The target is a phage related protein from Sphingomonadaceae.

Target sequence: MNGVSYEDRVKADARLIILKELCQQSDGRLNEVSIQHVLDAFAISRTREWIRTQLTRMAELEVIRVTQIGTVMVAQLRQAGRHHVERRAFVDGIAHPSEVD

Starting binder sequence: SDKKVKEIVKLIKKIEKALFKENPDAEEIQKLFDKVMKKIGKKLDKKLVKEIFKEGGPGLANTVKSVMIAVKEELDEQEQ

Predicted complex (target, then binder):
């Protein structure tokens, strides 16, 4: 047994991927459709509702802020999220950035 | 034409400014988005999208992308 459920690992991995992609944006923002495409490229193919659940949780963890334009969620990177990716301070529920990846 | 595109870009710039506020106001953003919807009307064609991106420039491109996705979603819902 792995000690962490498969789904919990997928959520933690997806959250890290989202943060890494946000760090690459000059304005620190991505909408939920762009995020879905990013995750799909990492073989994490999930519905938009699943994506929205992850963004809501990440906002509760204060690594991002979520706003909306119409029905489209937009994630905005926060300092705590950037610090997690940079290995300066880690947030539970988000995978640790790999030193080899 | 040109005036319509410039007015839409001006509204999108206001949306971007609202998104960057310390405490974004969802009602303010929705009102601005509603104004974009009214300027676009019933259909969002590829020529109009390209003109909006060109007028907004690279600095506005991410916000334009997000707004255009939201416009398309709203128009798709209205077709029901």
């Amino acid at each position: 047994m792995n000690g962490v459920s498969y789904e919990d690992r997928v959520k933690a991995d997806a959250r890290l991927i989202i943060l890494k992609e946000l760090c690459q944006q000059s304005d620190g923002r991505l909408n939920e459709v762009s995020i879905q495409h990013v995750l799909d490229a990492f073989a994490i193919s999930r519905t938009r509702e699943w994506i929205r659940t992850q963004l809501t949780r990440m906002a509760e963890l204060e690594v991002i802020r979520v706003t909306q334009i119409g029905t489209v969620m937009v994630a905005q990177l926060r300092q705590a999220g950037r610090h997690h990716v940079e290995r300066r301070a880690f947030v539970d529920g988000i995978a640790h950035p790999s030193e080899v990846d | 034409s040109d005036k319509k595109v410039k007015e839409i870009v001006k509204l999108i710039k206001k949306i971007e400014k609202a998104l960057f506020k310390e405490n974004p106001d969802a009602e303010e953003i929705q009102k601005l988005f509603d104004k974009v919807m009214k300027k676009i009307g019933k259909k969002l064609d590829k020529k109009l999208v390209k003109e909006i991106f060109k007028e907004g420039g690279p600095g506005l491109a991410n916000t334009v992308k997000s707004v255009m996705i939201a416009v398309k979603e709203e128009l798709d819902e209205q077709e029901q």

Every structure and every change in binding described here comes from computation rather than measurement.

## Round 1: Asn62

When introduced into the starting binder, leucine in place of Asn62 is predicted to impair binding severely. Asn62, in the binder's fourth helix, hydrogen bonds to target Gln25 and Asp27 and rests against the aspartate. Leucine is similar in size but has no polar group, and it only grazes Asp27. A hydrophobic side chain probably suits this polar loop poorly. The starting binder remains the parent, the best design so far, on which the next mutation is made.

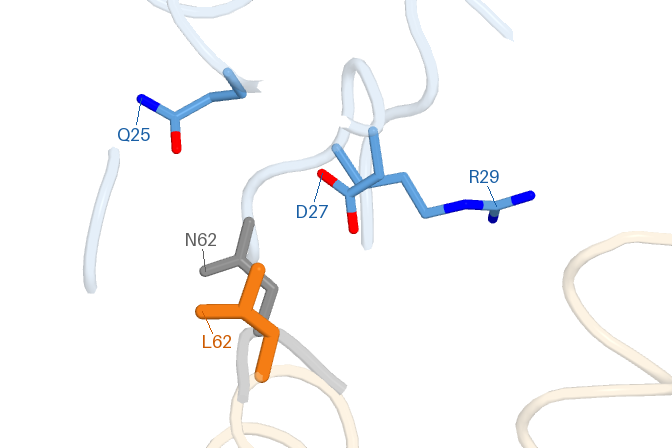
Leucine (orange) in place of binder Asn62 (gray), with target Gln25, Asp27 and Arg29 in blue. Here and below, any dashes link polar atoms that lie close in one sampled model; the text counts only contacts that most of the models share.

## Round 2: Leu19

Swap in tyrosine in place of Leu19 and predicted binding ends up much weaker. Leu19 lies in the loop after the binder's first helix, against Thr67 and Ile69 of a target strand. Tyrosine keeps Thr67, reaches target Arg29 and Val74, and hydrogen bonds to the Val74 backbone, but it leaves Ile69. The added contacts bring no net benefit, which suggests that the ring is too bulky for this site.

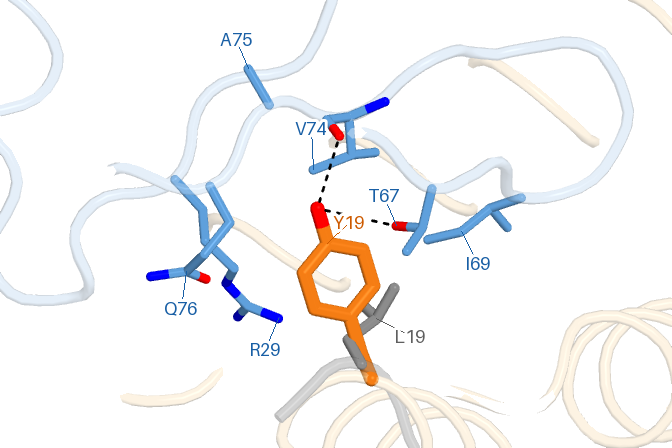
Tyrosine in place of binder Leu19, with target Arg29, Thr67, Ile69 and Val74.

## Round 3: Ser66

For glutamine in place of Ser66, the computed verdict is that binding worsens. Ser66, in the fourth helix, hydrogen bonds to target Asn31. Glutamine preserves that bond, adds another to the Asn31 backbone and packs against the residue. Elsewhere, binder Ile69 and Glu73 gain contacts, while binder Ile15 loses touch with target Ile69. One reading is that the longer side chain shifts how the binder sits, at a cost greater than the local gain.

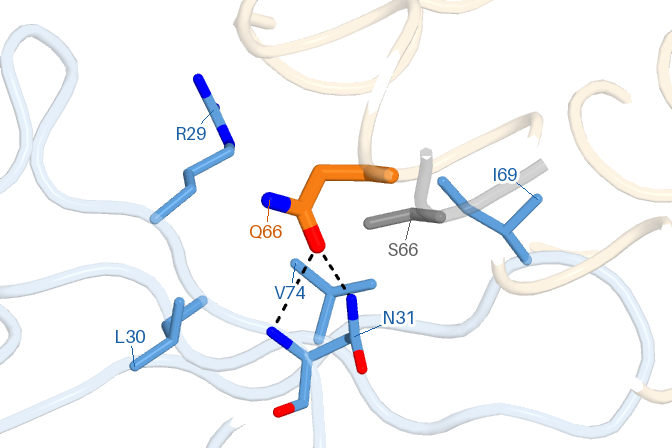
Glutamine in place of binder Ser66, with target Arg29, Asn31 and Ile69.

## Round 4: Ser66

Set against the parent, the variant with tyrosine in place of Ser66 is modelled as a far weaker binder. Tyrosine gives up the bond to target Asn31 and instead bonds to Asp27 and the backbone of Arg29, lying against that arginine. Since glutamine keeps the Asn31 bond and still loses ground, excess size is the likelier common cause.

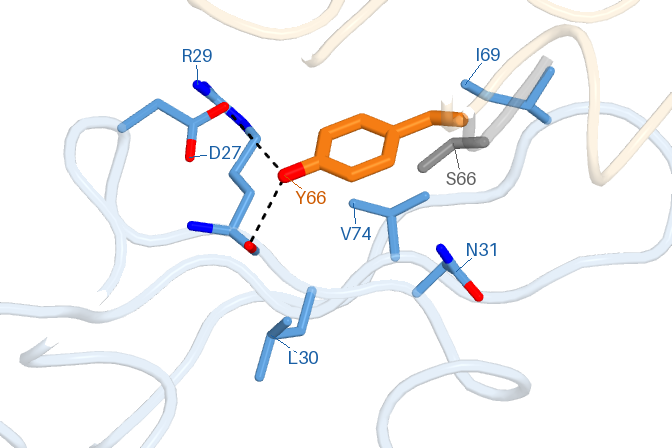
Tyrosine in place of binder Ser66, with target Asp27, Arg29 and Asn31.

## Round 5: Asn62

With serine in place of Asn62, the binder is expected to hold the target about as strongly as before. Serine loses the hydrogen bonds to target Gln25 and Asp27 and makes only glancing contact with Asp27 and Arg29. Those bonds therefore seem dispensable, and their loss alone cannot explain the leucine result. Being small and polar may be enough here. With no gain to show, the mutation is not carried forward.

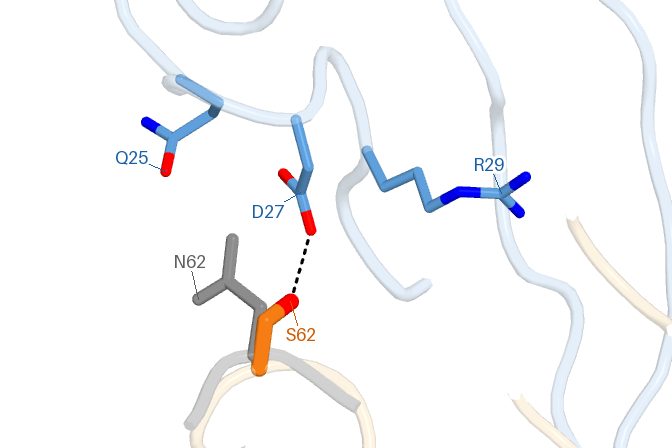
Serine in place of binder Asn62, with target Gln25, Asp27 and Arg29.

## Round 6: Lys21

Relative to the parent, predicted binding persists essentially unchanged with methionine in place of Lys21. This binder loop residue hydrogen bonds to target Arg65 through its backbone, which methionine does equally well. A new backbone bond from binder Leu19 to Arg65 makes no evident difference. Positions that engage only through the main chain often tolerate substitution. The parent keeps its lysine.

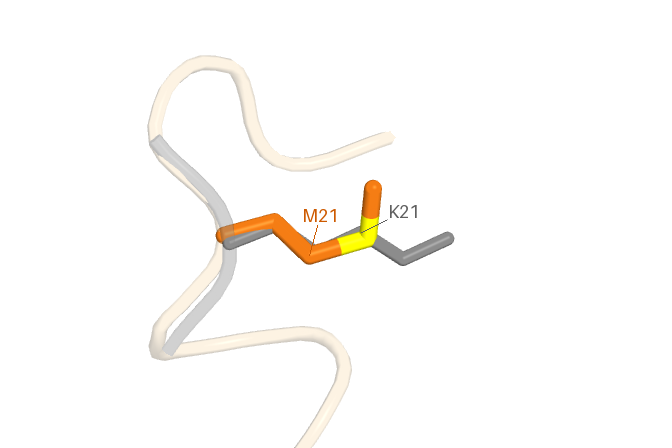
Methionine in place of binder Lys21, with no target residue near enough to be drawn.

## Round 7: Leu19

When introduced into the parent, glutamine in place of Leu19 is predicted to improve binding. Like leucine, glutamine lies against target Ile69, but it turns the simple contact with target Thr67 into a hydrogen bond. The site has both polar and nonpolar character, and glutamine plausibly serves both, offering methylene groups to the isoleucine and an amide to the threonine hydroxyl. This variant becomes the parent.

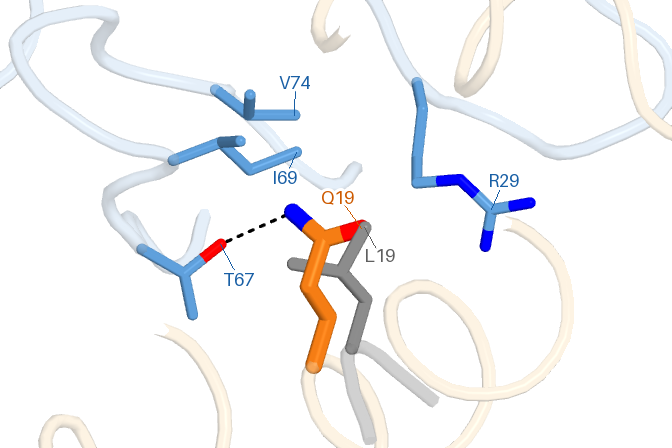
Glutamine in place of binder Leu19, with target Arg29, Thr67 and Ile69.

## Round 8: Glu16

Put phenylalanine in place of Glu16 and the design ends up a stronger binder in the prediction. Glu16, in the first helix, forms a salt bridge with target Arg29 but also sits near the like charge of target Asp27. Phenylalanine stays against Arg29 and makes a backbone hydrogen bond to it. Relief of the repulsion, together with a flat ring beside the arginine, probably outweighs the lost salt bridge. The new parent carries both Phe16 and Gln19.

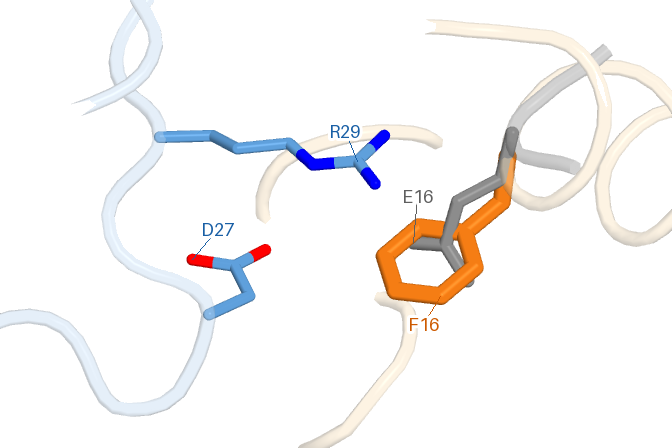
Phenylalanine in place of binder Glu16, with target Asp27 and Arg29.

## Round 9: Gln19

The computed verdict on leucine in place of Gln19, a return to the starting residue, is much worse binding. In the current parent, Gln19 hydrogen bonds to target Arg29 as well as Thr67, and touches target Ile69. Leucine retains only packing against Thr67. Binder Phe16 also loses its hold on Arg29, and binder Phe20 parts from target Gln76. Glutamine may thus help to position the arginine for Phe16, and it stays in the parent.

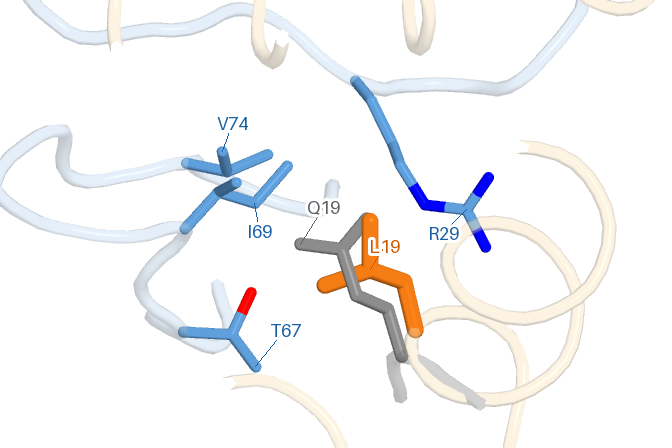
Leucine in place of binder Gln19, with target Arg29, Thr67 and Ile69.

## Round 10: Phe16

Compared with the parent, the variant with tryptophan in place of Phe16 is predicted to be a much weaker binder. The larger ring still meets target Arg29 and extends to target Ile69 and Val74. However, the backbone bond to Arg29 disappears, and binder Asn62 no longer rests on target Asp27. The indole appears to reach more surface only by disturbing the arrangement around the arginine.

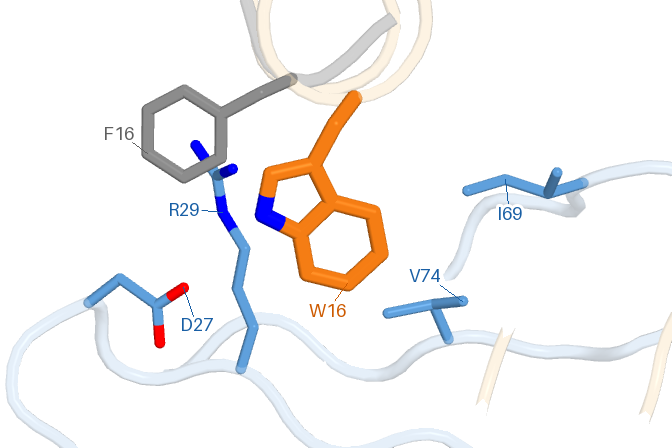
Tryptophan in place of binder Phe16, with target Asp27, Arg29, Ile69 and Val74.

## Round 11: Gln19

With valine in place of Gln19, the binder is expected to bind more weakly. Valine touches target Thr67 and Ile69, much as the original leucine does, but its side chain cannot hydrogen bond to Thr67 or Arg29. Two aliphatic residues now rank below glutamine, which supports the inference that its amide supplies the advantage.

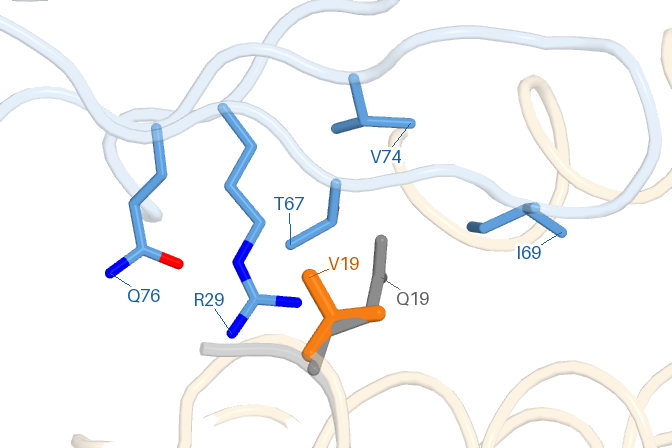
Valine in place of binder Gln19, with target Arg29, Thr67 and Ile69.

## Round 12: Asn62

Relative to the parent, modelled binding deteriorates sharply with glutamine in place of Asn62. Here the asparagine bonds to target Gln25, Asp27 and the Arg29 backbone, whereas glutamine reaches only Gln25. Because serine gives up hydrogen bonds without penalty in the earlier parent, length is the more likely problem. An extra methylene may leave the same amide unable to fit beside the target loop.

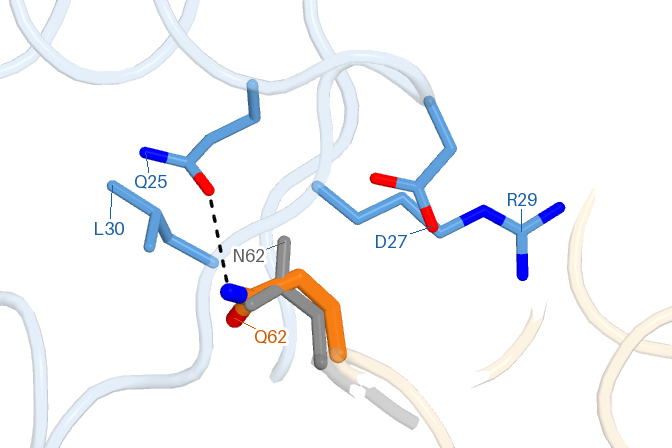
Glutamine in place of binder Asn62, with target Gln25, Asp27 and Arg29.

## Round 13: Glu73

When introduced into the parent, phenylalanine in place of Glu73 has no appreciable effect on predicted binding. Glu73, in the fourth helix, forms a salt bridge with target Arg48 and a hydrogen bond with Thr71. The ring instead lies against target Val33, Arg48 and Val72, while binder Ile69 loses contact with Val72. The new packing seems roughly to repay what is lost. The parent retains glutamate.

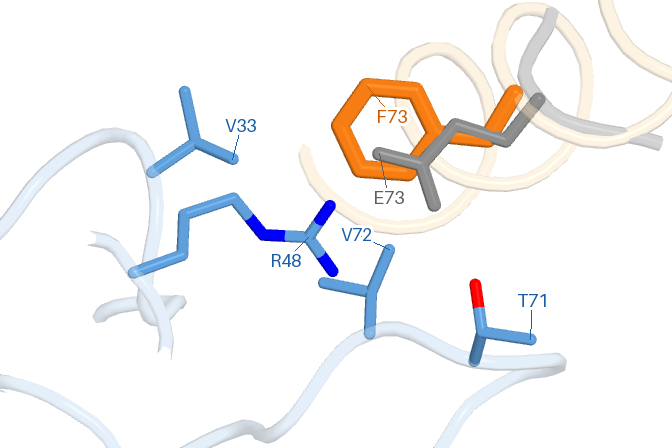
Phenylalanine in place of binder Glu73, with target Val33, Arg48, Thr71 and Val72.

## Round 14: Ala70

Put phenylalanine in place of Ala70 and computed binding ends up far weaker. The alanine methyl, on the fourth helix, nestles against target Ile69 and Val72. The variant cannot be placed reliably on the target, so its contacts are unknown. A reasonable guess is that the helix approaches too closely here to leave room for a ring.

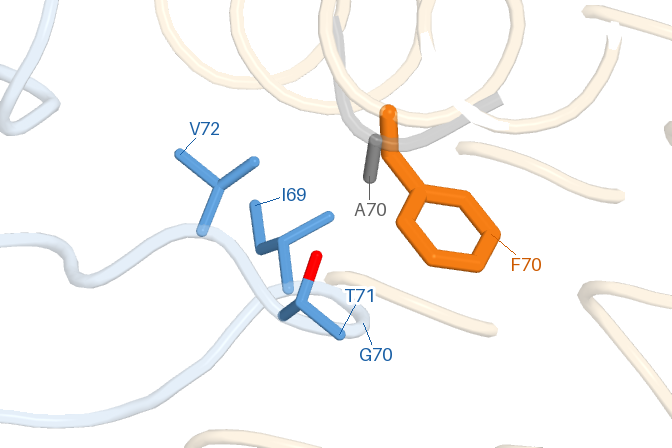
Phenylalanine in place of binder Ala70, with target Ile69, Gly70, Thr71 and Val72.

## Round 15: Ile69

For valine in place of the binder's Ile69, the predicted verdict is poorer binding. From the fourth helix, both side chains contact target Val33 and Val72, although in the variant binder Phe20 separates from target Gln76. The local contacts do not explain the decline. Valine, one carbon smaller, may simply cover the hydrophobic patch less completely.

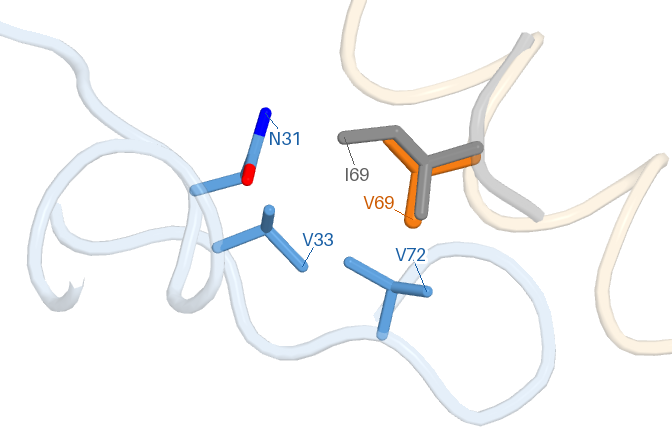
Valine in place of binder Ile69, with target Asn31, Val33 and Val72.

## Round 16: Ser66

Set against the parent, the variant with aspartate in place of Ser66 is modelled as a weaker binder. Aspartate maintains the interactions with target Asn31 and also touches Val74. Binder Thr63 gains a hydrogen bond to target Arg29, but binder Phe16 loses its bond to that arginine, and binder Asn62 loses those to target Gln25 and the Arg29 backbone. Even modest extra bulk, here with a charge, seems to unsettle the neighboring network.

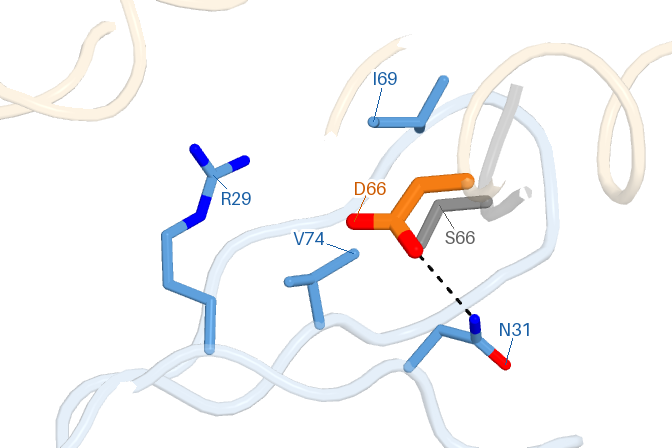
Aspartate in place of binder Ser66, with target Arg29, Asn31 and Val74.

## Round 17: Phe20

With tryptophan in place of Phe20, the binder is predicted to bind about as strongly as before. From the binder loop, Phe20 spreads across target Arg29, Arg65, Val66, Thr67, Val74 and Gln76, and its backbone bonds to Arg65. Tryptophan keeps only Arg29 and Gln76, while binder Gln19 picks up a backbone bond to Arg65. That bond may compensate in part, but the contacts do not fully explain the tolerance. The mutation is not retained.

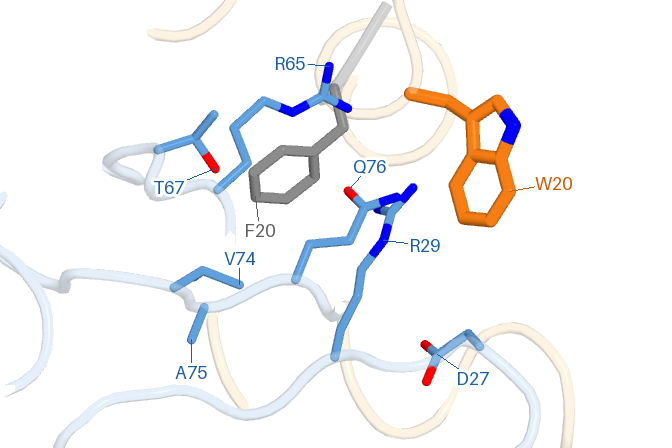
Tryptophan in place of binder Phe20, with target Arg29, Arg65, Thr67, Val74 and Gln76.

## What the target asks of a binder

The best design of the series carries phenylalanine in place of Glu16 and glutamine in place of Leu19. It is predicted to bind far better than the starting binder, and its interface is modelled with confidence.

Final binder sequence: SDKKVKEIVKLIKKIFKAQFKENPDAEEIQKLFDKVMKKIGKKLDKKLVKEIFKEGGPGLANTVKSVMIAVKEELDEQEQ

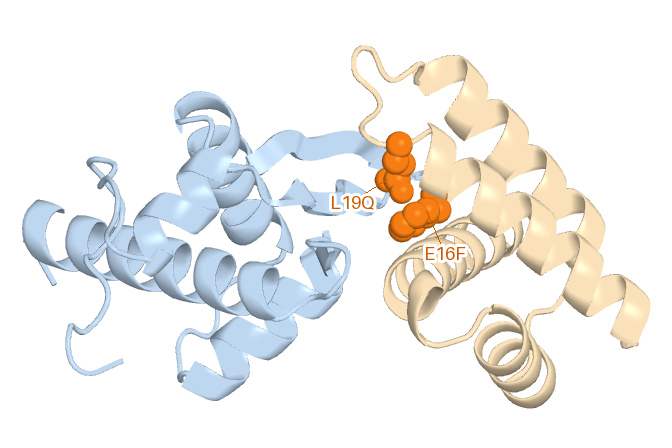
The final complex, with the target in pale blue, the binder in pale orange and the changed side chains, Phe16 and Gln19, as orange spheres.

The predictions favor a binder that engages target Arg29 and the nearby strands from its first helix and the following loop. Binder position 16 does best with phenylalanine, which is uncharged beside target Asp27 and smaller than tryptophan. Position 19 prefers glutamine, able to bond to target Arg29 and Thr67 while touching Ile69, over leucine, valine or tyrosine. Position 20 accepts phenylalanine or tryptophan, and position 21 contributes through its backbone.

Along the binder's fourth helix, the predictions favor a close match in size: a short polar residue at 62, serine at 66, isoleucine rather than valine at 69, and alanine at 70. Position 73 can use either a salt bridge or aromatic packing. Binder Ile15, Phe33 and Val67 also gather around target Ile69, although no mutation tests them. The changes to avoid are a hydrophobic or longer side chain at 62, added bulk at 66 or 70, and extra contacts bought by disturbing those around target Arg29.